# Design review: a minibinder against a helix-turn-helix protein from Brevundimonas

The target is a helix-turn-helix domain-containing protein from Brevundimonas sp.

Target sequence: MHFRPAANDVLVAEDLAFVQWFGVSAGRARVLSMLWRAQGEIVSASCFGLSRRSVYVYVSELRMALDPGAIHTRSKSGYALTQSGLDECRAALGAMHRWWSSEAAESRSLAA

Starting binder: SRRDELLSELLDQWVRRLERQARRAPDDPRVLRDVLDIFRLLRAFLVQEGAPEELIADAGEYVRKYEEALRRAEAA

Folding the sequences together gives this model.
């Protein structure tokens, strides 16, 4: 079963977290968000709105940013996050949420 | 509102970070495109979250600033 992208509103927040935590471009963050939304299910290369070559390059760069074992290639041009990749994305989203909470508290304190 | 204040602080922090990045390489099209793409993402996020119109407009000004900078850098 291939993942189909949701409306972009949820992906935008995840894209920002991945840009911040992994230091990747917005385009690579979008690919990672789609893999994250699929929760380990295979996402066809055709689902990313990019050429197959571009997807290949983006996935290679994501492996460098996360780790070599974070993304599994399935035969016939599909990709999925491994458990290691899911754990890293979960950590990034959690760190972004905690960062938001910390900045809000500091802003209130400083505004005094 | 409190949520509007958080969205404003998010934009402020990203502006500081992205403008520092751009100043370190002011004529590099790759750096400028990376900065531009993140400002576009920030504006989209503010729209999605229903931020005040003036905050969305502020983000839009940064998008236009870096679109122009990128055009100049690519023309050189």
């Amino acid at each position: 079963m291939h993942f189909r992208p949701a409306a972009n509103d949820v992906l935008v927040a995840e894209d920002l977290a991945f840009v911040q935590w992994f230091g990747v471009s917005a385009g690579r963050a979008r690919v990672l968000s789609m893999l994250w939304r699929a929760q380990g299910e295979i996402v066809s290369a055709s689902c990313f709105g990019l050429s197959r070559r571009s997807v290949y390059v983006y996935v290679s760069e994501l492996r460098m940013a996360l780790d070599p074992g974070a993304i599994h290639t399935r035969s016939k041009s599909g990709y999925a996050l491994t458990q290691s990749g899911l754990d890293e994305c979960r950590a990034a989203l959690g760190a972004m949420h905690r960062w938001w909470s910390s900045e809000a508290a500091e802003s209130r304190s400083l505004a005094a | 509102s409190r949520r509007d204040e958080l969205l404003s602080e998010l934009l402020d922090q990203w502006v500081r970070r992205l403008e520092r990045q751009a100043r370190r390489a002011p004529d590099d099209p790759r750096v400028l495109r990376d900065v531009l793409d993140i400002f576009r993402l920030l504006r989209a996020f503010l729209v999605q979250e229903g931020a005040p119109e003036e905050l969305i407009a502020d983000a839009g000004e940064y998008v236009r600033k870096y679109e122009e900078a990128l055009r100049r850098a690519e023309a050189a």

All structures and binding effects described here are computed estimates, and only experiments could confirm them.

1. The first variant carries three mutations: Leu7Trp and Gln13Tyr in the binder's helix 1, and Gln48Arg in its helix 2. The parent, here the starting binder, has no reliable modelled pose, so what the old residues touch is unknown. Together the mutations are predicted to diminish binding, and the parent stays as it was. The variant has no trustworthy pose either. Two of the changes add aromatic bulk and the third adds positive charge, but nothing shows which one hurts.

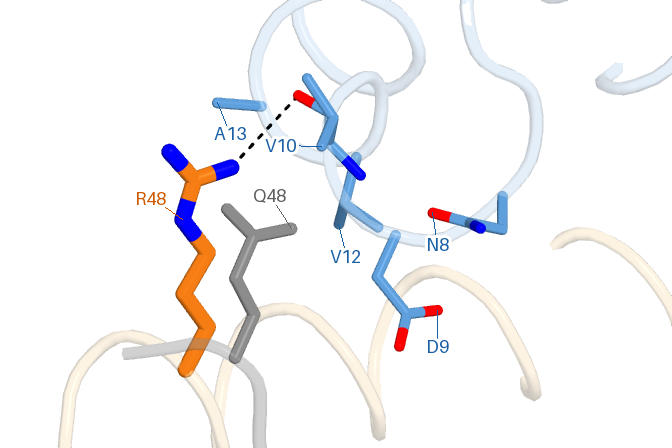
Gln48Arg in close-up, with the old side chain in gray, the new one in orange and the target's Asn8, Asp9, Val10, Val12 and Ala13 in blue. Here and below, any dashes link polar atoms that lie close in one sampled model; some don't hold up in repeat predictions, and the text doesn't count them.

2. Leu41Pro is a single mutation in the middle of helix 2. The contacts of Leu41 in the parent cannot be read with confidence. Computed binding goes down, and the mutation is dropped. No dependable contacts emerge for Pro41, but proline disfavors the interior of a helix, so the likely problem is damage to the binder's own fold.

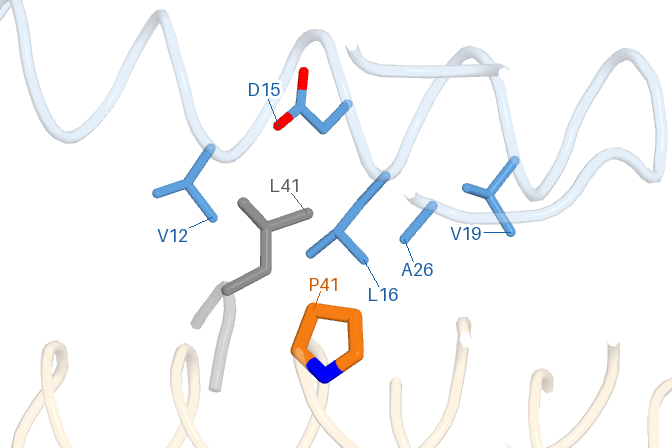
Leu41Pro, shown with the target's Val12, Asp15, Leu16, Val19 and Ala26.

3. Leu6Tyr and Leu7Ile in helix 1 are combined with Phe45Gln in helix 2. Again the parent offers no firm contacts for the three old residues. The set is predicted to diminish binding, so the parent is kept. The new side chains cannot be placed reliably. Phe45Gln trades an aromatic ring for a polar group, which may cost hydrophobic contact, though the trio does not isolate it.

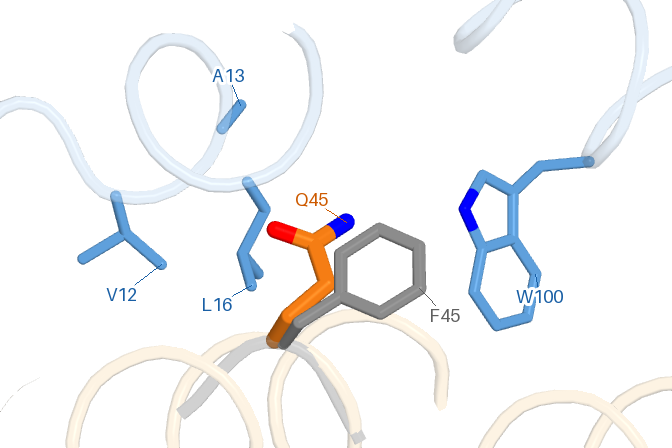
Phe45Gln, with the old binder laid onto the new pose, near the target's Val12, Ala13, Leu16 and Trp100.

4. Leu41Tyr returns to the middle of helix 2, this time alone. Which target residues Leu41 meets remains uncertain. Computed binding goes down once more, and leucine is retained. Tyr41 has no settled contacts. Its ring is larger than leucine's side chain and carries a hydroxyl, so a poor fit in size or polarity is a reasonable guess.

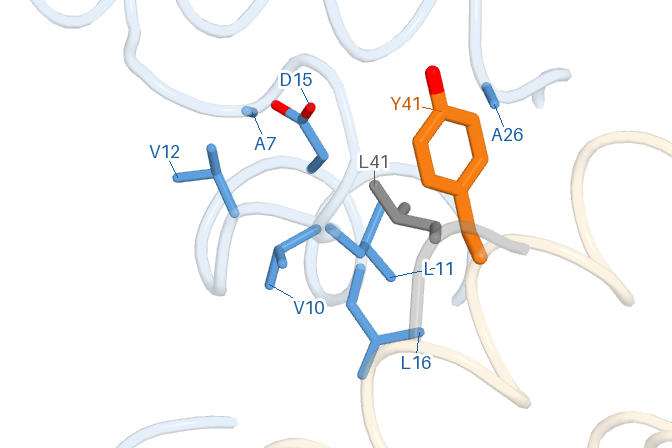
Leu41Tyr beside the target's Ala7, Val10, Leu11, Val12, Asp15, Leu16 and Ala26.

5. Leu41Met is a milder mutation at the same position, exchanging one hydrophobic side chain for another. There is still no firm pose to show what the leucine does. Even so, the variant is predicted to diminish binding, and the parent is unchanged. The model gives Met41 no clear contacts. Since methionine is also hydrophobic, the shape of the side chain may matter here as well as its greasiness.

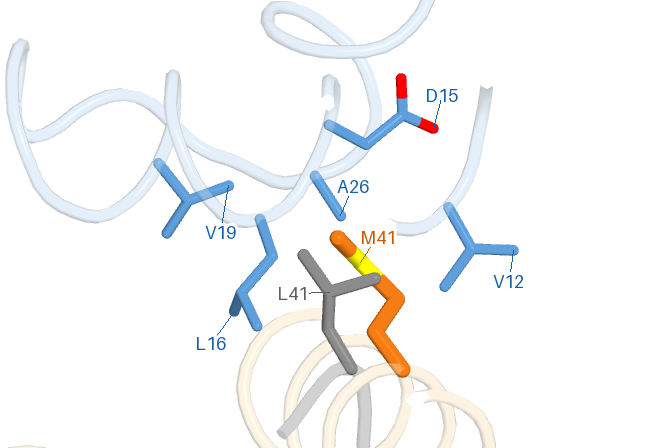
Leu41Met, drawn with the target's Val12, Asp15, Leu16, Val19 and Ala26.

6. Arg2Lys and Arg17Lys in helix 1 accompany Leu41Lys in helix 2. None of the old residues has a contact that can be trusted. The combination sends computed binding down, and all three mutations are set aside. The new lysines have no reliable placement. The two arginine changes keep the positive charge, whereas Leu41Lys puts a charge in place of a hydrophobic group, which makes it the likelier culprit without proving it.

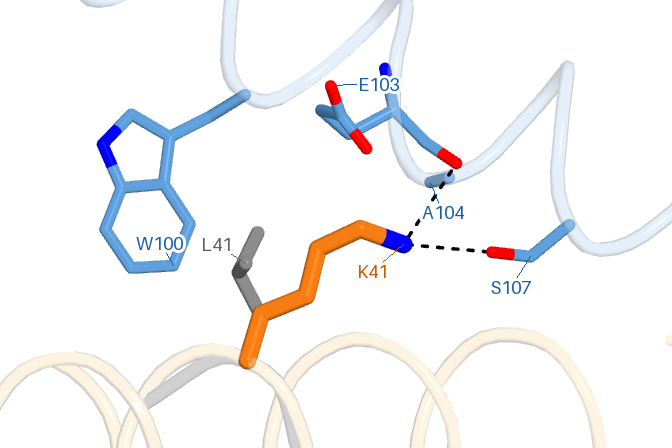
Leu41Lys, with the old binder laid onto the new pose, and the target's Trp100, Glu103, Ala104 and Ser107.

7. Arg17Gln, in helix 1, is tested by itself. The parent's model does not establish any contact for Arg17. This time predicted binding stays about level, so the parent is not replaced. Gln17 has no dependable contacts either. The mutation removes a positive charge but keeps a polar side chain, and the starting binder seems able to spare that charge.

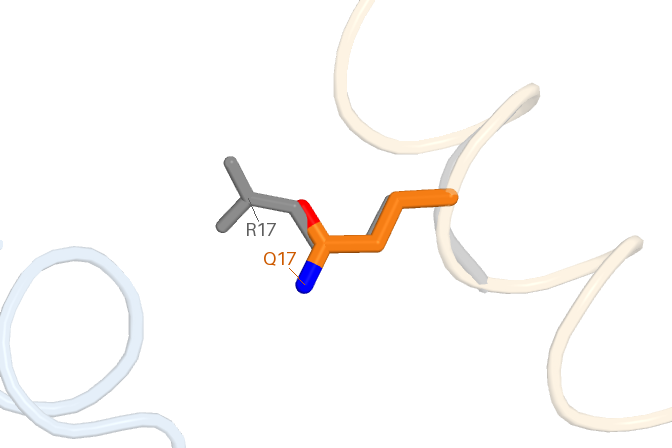
Arg17Gln, with the old binder laid onto the new pose; no target residue lies close enough to be drawn.

8. Leu41Asn and Gln48Tyr are both in helix 2. What Leu41 and Gln48 touch beforehand is not known. As a pair they are predicted to diminish binding, and neither is carried forward. With no settled pose, the contacts cannot explain the drop. Asparagine is polar where leucine is hydrophobic, which may contribute, but the effect of Gln48Tyr is not separated from it.

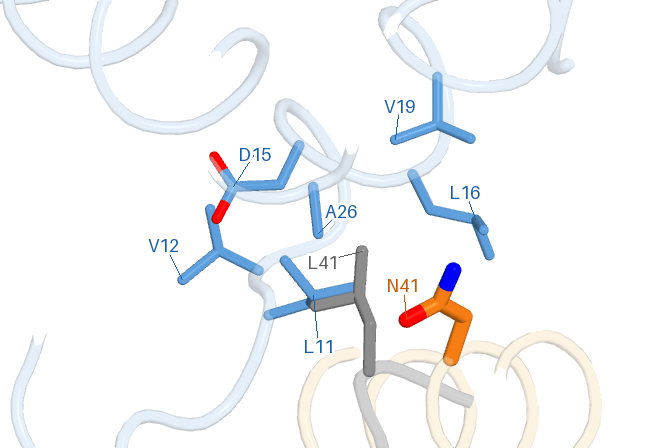
Leu41Asn, with the target's Leu11, Val12, Asp15, Leu16, Val19 and Ala26.

9. Phe45Tyr, also in helix 2, adds a single hydroxyl to an aromatic ring. The parent's contacts for Phe45 are uncertain. Computed binding hardly moves, and the parent keeps its phenylalanine. The pose of Tyr45 is not firm, but a preserved ring would account for the mutation being tolerated.

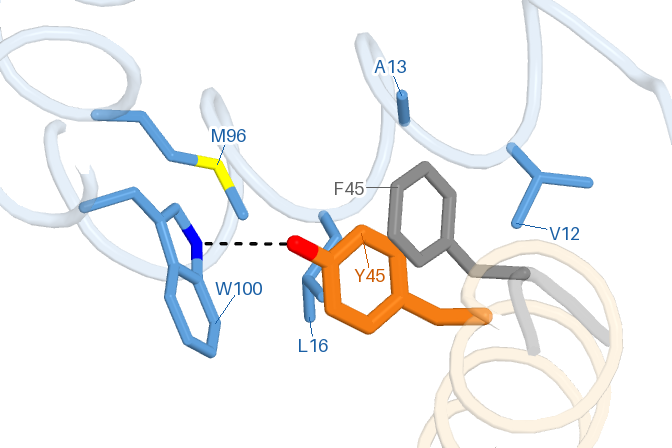
Phe45Tyr, near the target's Val12, Ala13, Leu16, Met96 and Trp100.

10. Arg17Gly in helix 1 is paired with Asp37Ile in helix 2. Neither old residue has an established contact. The pair is predicted to diminish binding, leaving the parent in place. The new residues cannot be placed with confidence. Glycine tends to loosen helices, which is one possible cause, but Asp37Ile also swaps a charge for a hydrophobic side chain, and the two are not tested apart.

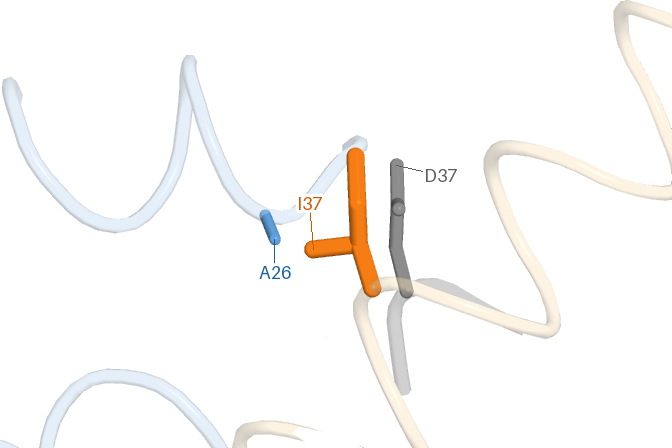
Asp37Ile, drawn with the target's Ala26.

11. Leu7Gln and Leu10Asn in helix 1 join Leu41His in helix 2. The three leucines have no contacts that the parent's model can vouch for. Computed binding goes down, and all three leucines stay. The replacements have no reliable pose. Every mutation here gives up a hydrophobic side chain for a more polar one, so a general loss of hydrophobic contact is plausible.

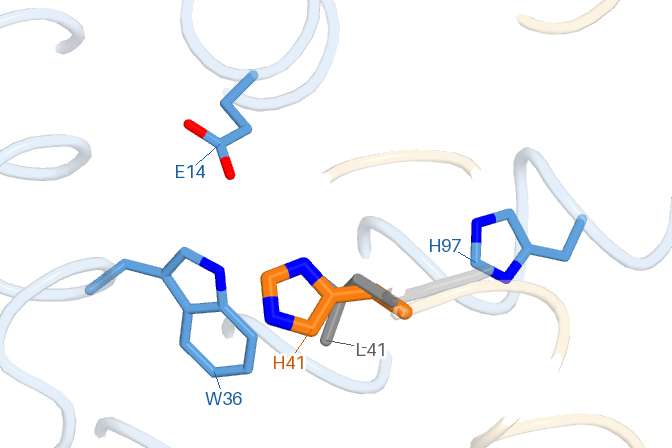
Leu41His, with the old binder laid onto the new pose, beside the target's Glu14, Trp36 and His97.

12. Arg17Asn in helix 1 is combined with Leu41Ile and Ala44Met in helix 2. The old contacts are again unresolved. This set too is predicted to diminish binding and is not adopted. No confident contacts appear afterward. Ala44Met adds considerable bulk and Leu41Ile changes the side chain's shape, so either might disturb the packing, but the variant cannot say which.

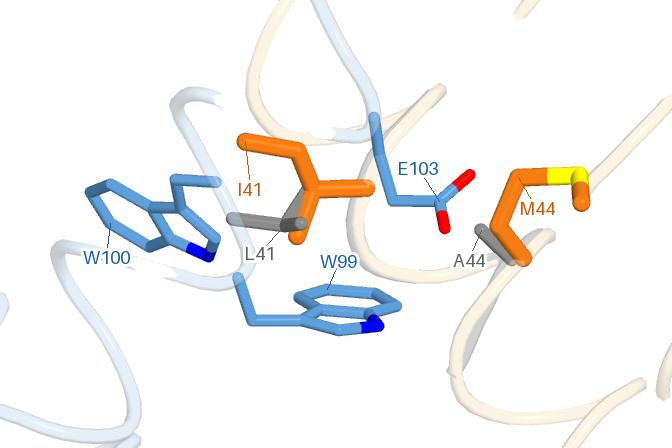
Leu41Ile and Ala44Met, with the old binder laid onto the new pose, and the target's Trp99, Trp100 and Glu103.

13. Trp14Ile is a single mutation in helix 1. Like its neighbors, Trp14 has no trustworthy contact in the parent. The change is predicted to boost binding, and Ile14 becomes part of the new parent. The isoleucine makes only marginal contact with the target's Leu16 and Gln20. That is too little to explain the gain fully, though a smaller side chain may let the helix sit more easily.

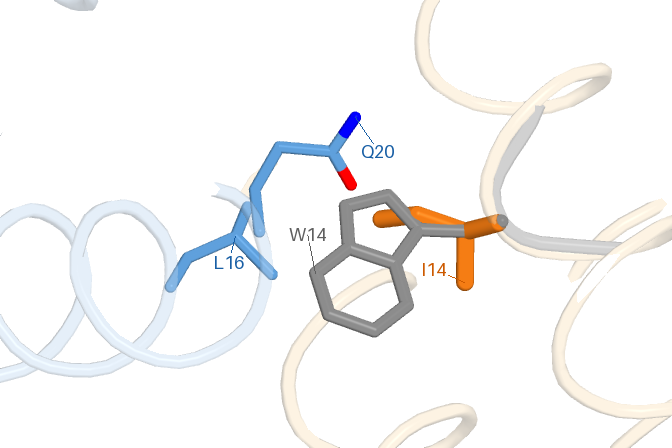
Trp14Ile, with the old binder laid onto the new pose, next to the target's Leu16 and Gln20.

14. Arg2Lys, Leu6Gln and Leu7Phe all fall in helix 1. In the new parent, Arg2 has no lasting contact with the target, Leu6 lies against Trp99 and Trp100, and Leu7 lies against Trp100. Together the mutations are predicted to boost binding, and all three are carried forward. Lys2 now sits against the target's Glu103. Gln6 hydrogen-bonds to the backbone of Trp99 and Trp100 and to Ser102, while still resting on Trp100. Phe7 keeps the contact with Trp100. The added polar contacts probably help, but the three effects are not separated.

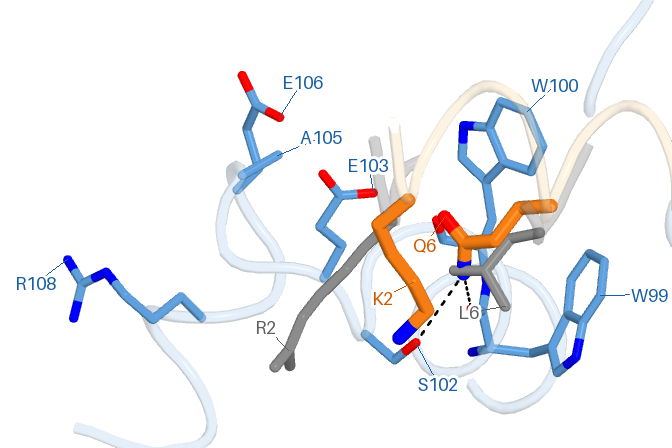
Leu6Gln and Arg2Lys, with the target's Trp99, Trp100, Ser102, Glu103, Ala105, Glu106 and Arg108.

15. Phe7Leu, which restores the original residue, comes with Arg17Glu, also in helix 1. In the parent, Phe7 lies against the target's Trp100, and Arg17 hydrogen-bonds to the backbone of Val19. Computed binding falls a long way, so Phe7 and Arg17 stay. The variant no longer has a reliable pose. Losing the aromatic ring, reversing the charge, or both could be responsible.

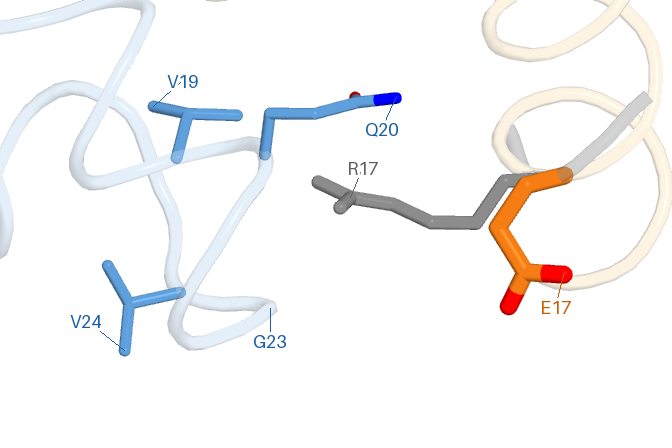
Arg17Glu, with the variant laid onto the earlier design's pose, near the target's Val19, Gln20, Gly23 and Val24.

16. Leu10Gln in helix 1 is joined by Arg33Gln in helix 2. Leu10 lies against the target's Trp99, while Arg33 has no steady contact. The pair is predicted to boost binding by a large margin, and both mutations enter the parent. Gln10 now meets Trp99 and Trp100, and Gln33 still touches nothing consistently. The whole pose shifts: Ile14 and Leu42 reach Trp100 and Phe45 reaches Met96, while Gln13 loses a hydrogen bond to Gln20. The added hydrophobic contact is the likeliest source of the gain, though the pair leaves each mutation's share open.

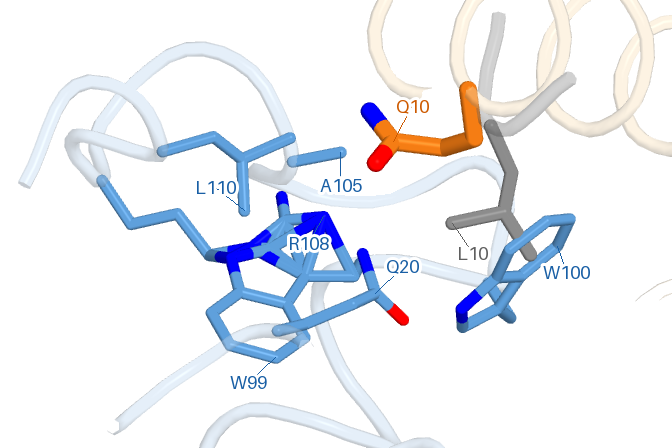
Leu10Gln, with the old binder laid onto the new pose, and the target's Gln20, Trp99, Trp100, Ala105, Arg108 and Leu110.

17. Asp27Arg is a single mutation in the loop between helices 1 and 2. Asp27 has no steady contact with the target. Even so, the mutation is predicted to diminish binding severely, and Asp27 is kept. Arg27 makes no steady contact either, but the pose moves. Gln6 loses its hydrogen bond to the backbone of Trp99, Ile14 leaves Trp100, and Asp34 leaves Ser25. Direct contacts at position 27 do not explain this; reversing the charge may upset how the binder holds itself or sits on the target.

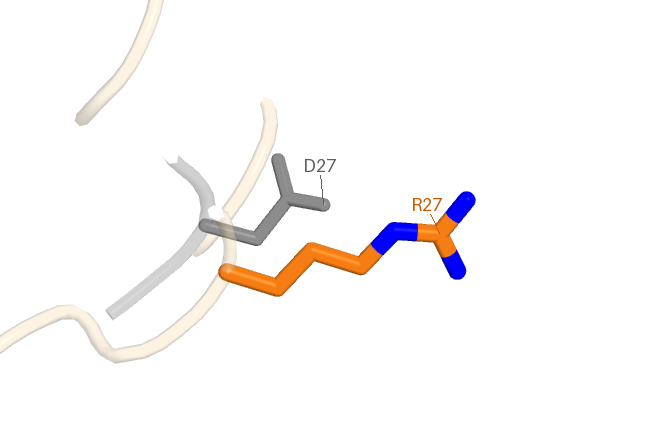
Asp27Arg in the binder's loop; no target residue lies close enough to be drawn.

18. Gln10Met puts a hydrophobic side chain back at position 10 in helix 1. In the parent, Gln10 rests on the target's Trp99 and Trp100. Computed binding drops sharply, and glutamine is retained. Met10 keeps both tryptophans and adds Met96, and the binder's Arg3 gains Trp100. But the pose shifts, Ile14 loses Gln20 and Trp100, and Leu42 loses Trp100. The likely cost is in those lost neighbors, not at position 10 itself.

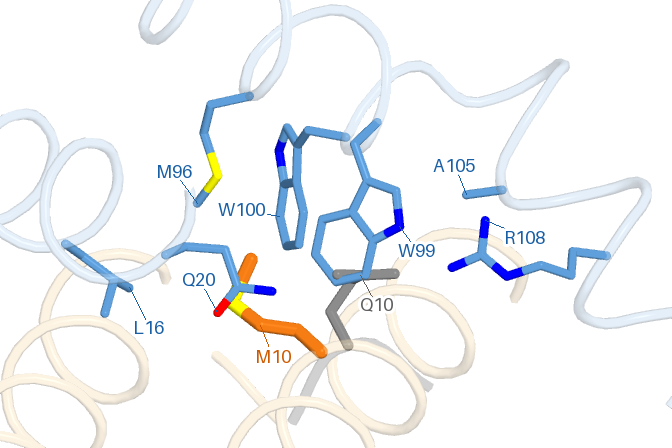
Gln10Met, with the target's Leu16, Gln20, Met96, Trp99, Trp100, Ala105 and Arg108.

The best design overall is the parent left standing after these variants. It differs from the starting binder by Arg2Lys, Leu6Gln, Leu7Phe, Leu10Gln, Trp14Ile and Arg33Gln. It is predicted to bind far better than the start, and its modelled pose is confident.

Final binder: SKRDEQFSEQLDQIVRRLERQARRAPDDPRVLQDVLDIFRLLRAFLVQEGAPEELIADAGEYVRKYEEALRRAEAA

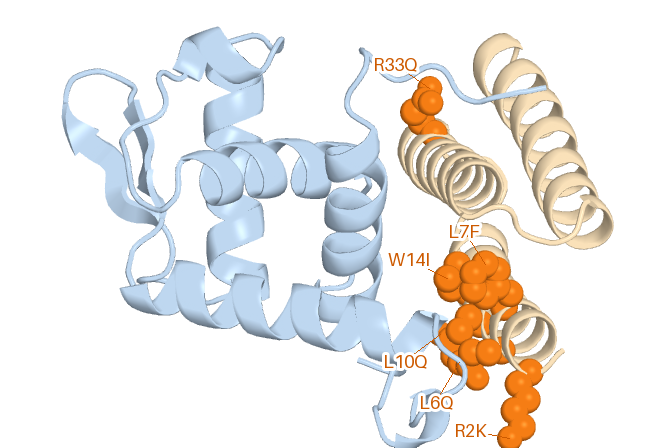
The whole final complex, with the target in pale blue, the binder in pale orange, and the side chains that differ from the start as orange spheres.

What this target wants from a binder, as far as the predictions show, is two helices that share the work. Helix 1 covers the target's Trp99 and Trp100. There the predictions favor Gln6, which can hydrogen-bond to the backbone while resting on the rings, and an aromatic Phe7 against Trp100, though both arrived in a group. At position 10, glutamine suits the pose better than methionine, which was tested alone. At position 14, isoleucine is favored over tryptophan.

Helix 2 supplies the hydrophobic side. Leu41 sits against the target's Val12, Asp15 and Leu16, and none of its replacements helps: proline, tyrosine and methionine each fail alone, and the polar, charged and isoleucine versions fail in company. Leu42 and Leu46 meet Trp100, and Ile38 meets Val19. Position 45 wants an aromatic ring, with tyrosine about as good as phenylalanine in the starting binder. Gln48 lies near the target's Asp9, and both variants that replace it lose ground, but never on its account alone.

The predictions advise against reversing the charge at Asp27, even though it touches nothing. Arg17 calls for more caution: glutamine is tolerated in the starting binder, but glutamate appears in a variant that fails badly. Above all, they favor judging a mutation by whether the whole pose holds, since a residue can keep its own contacts while its neighbors lose theirs.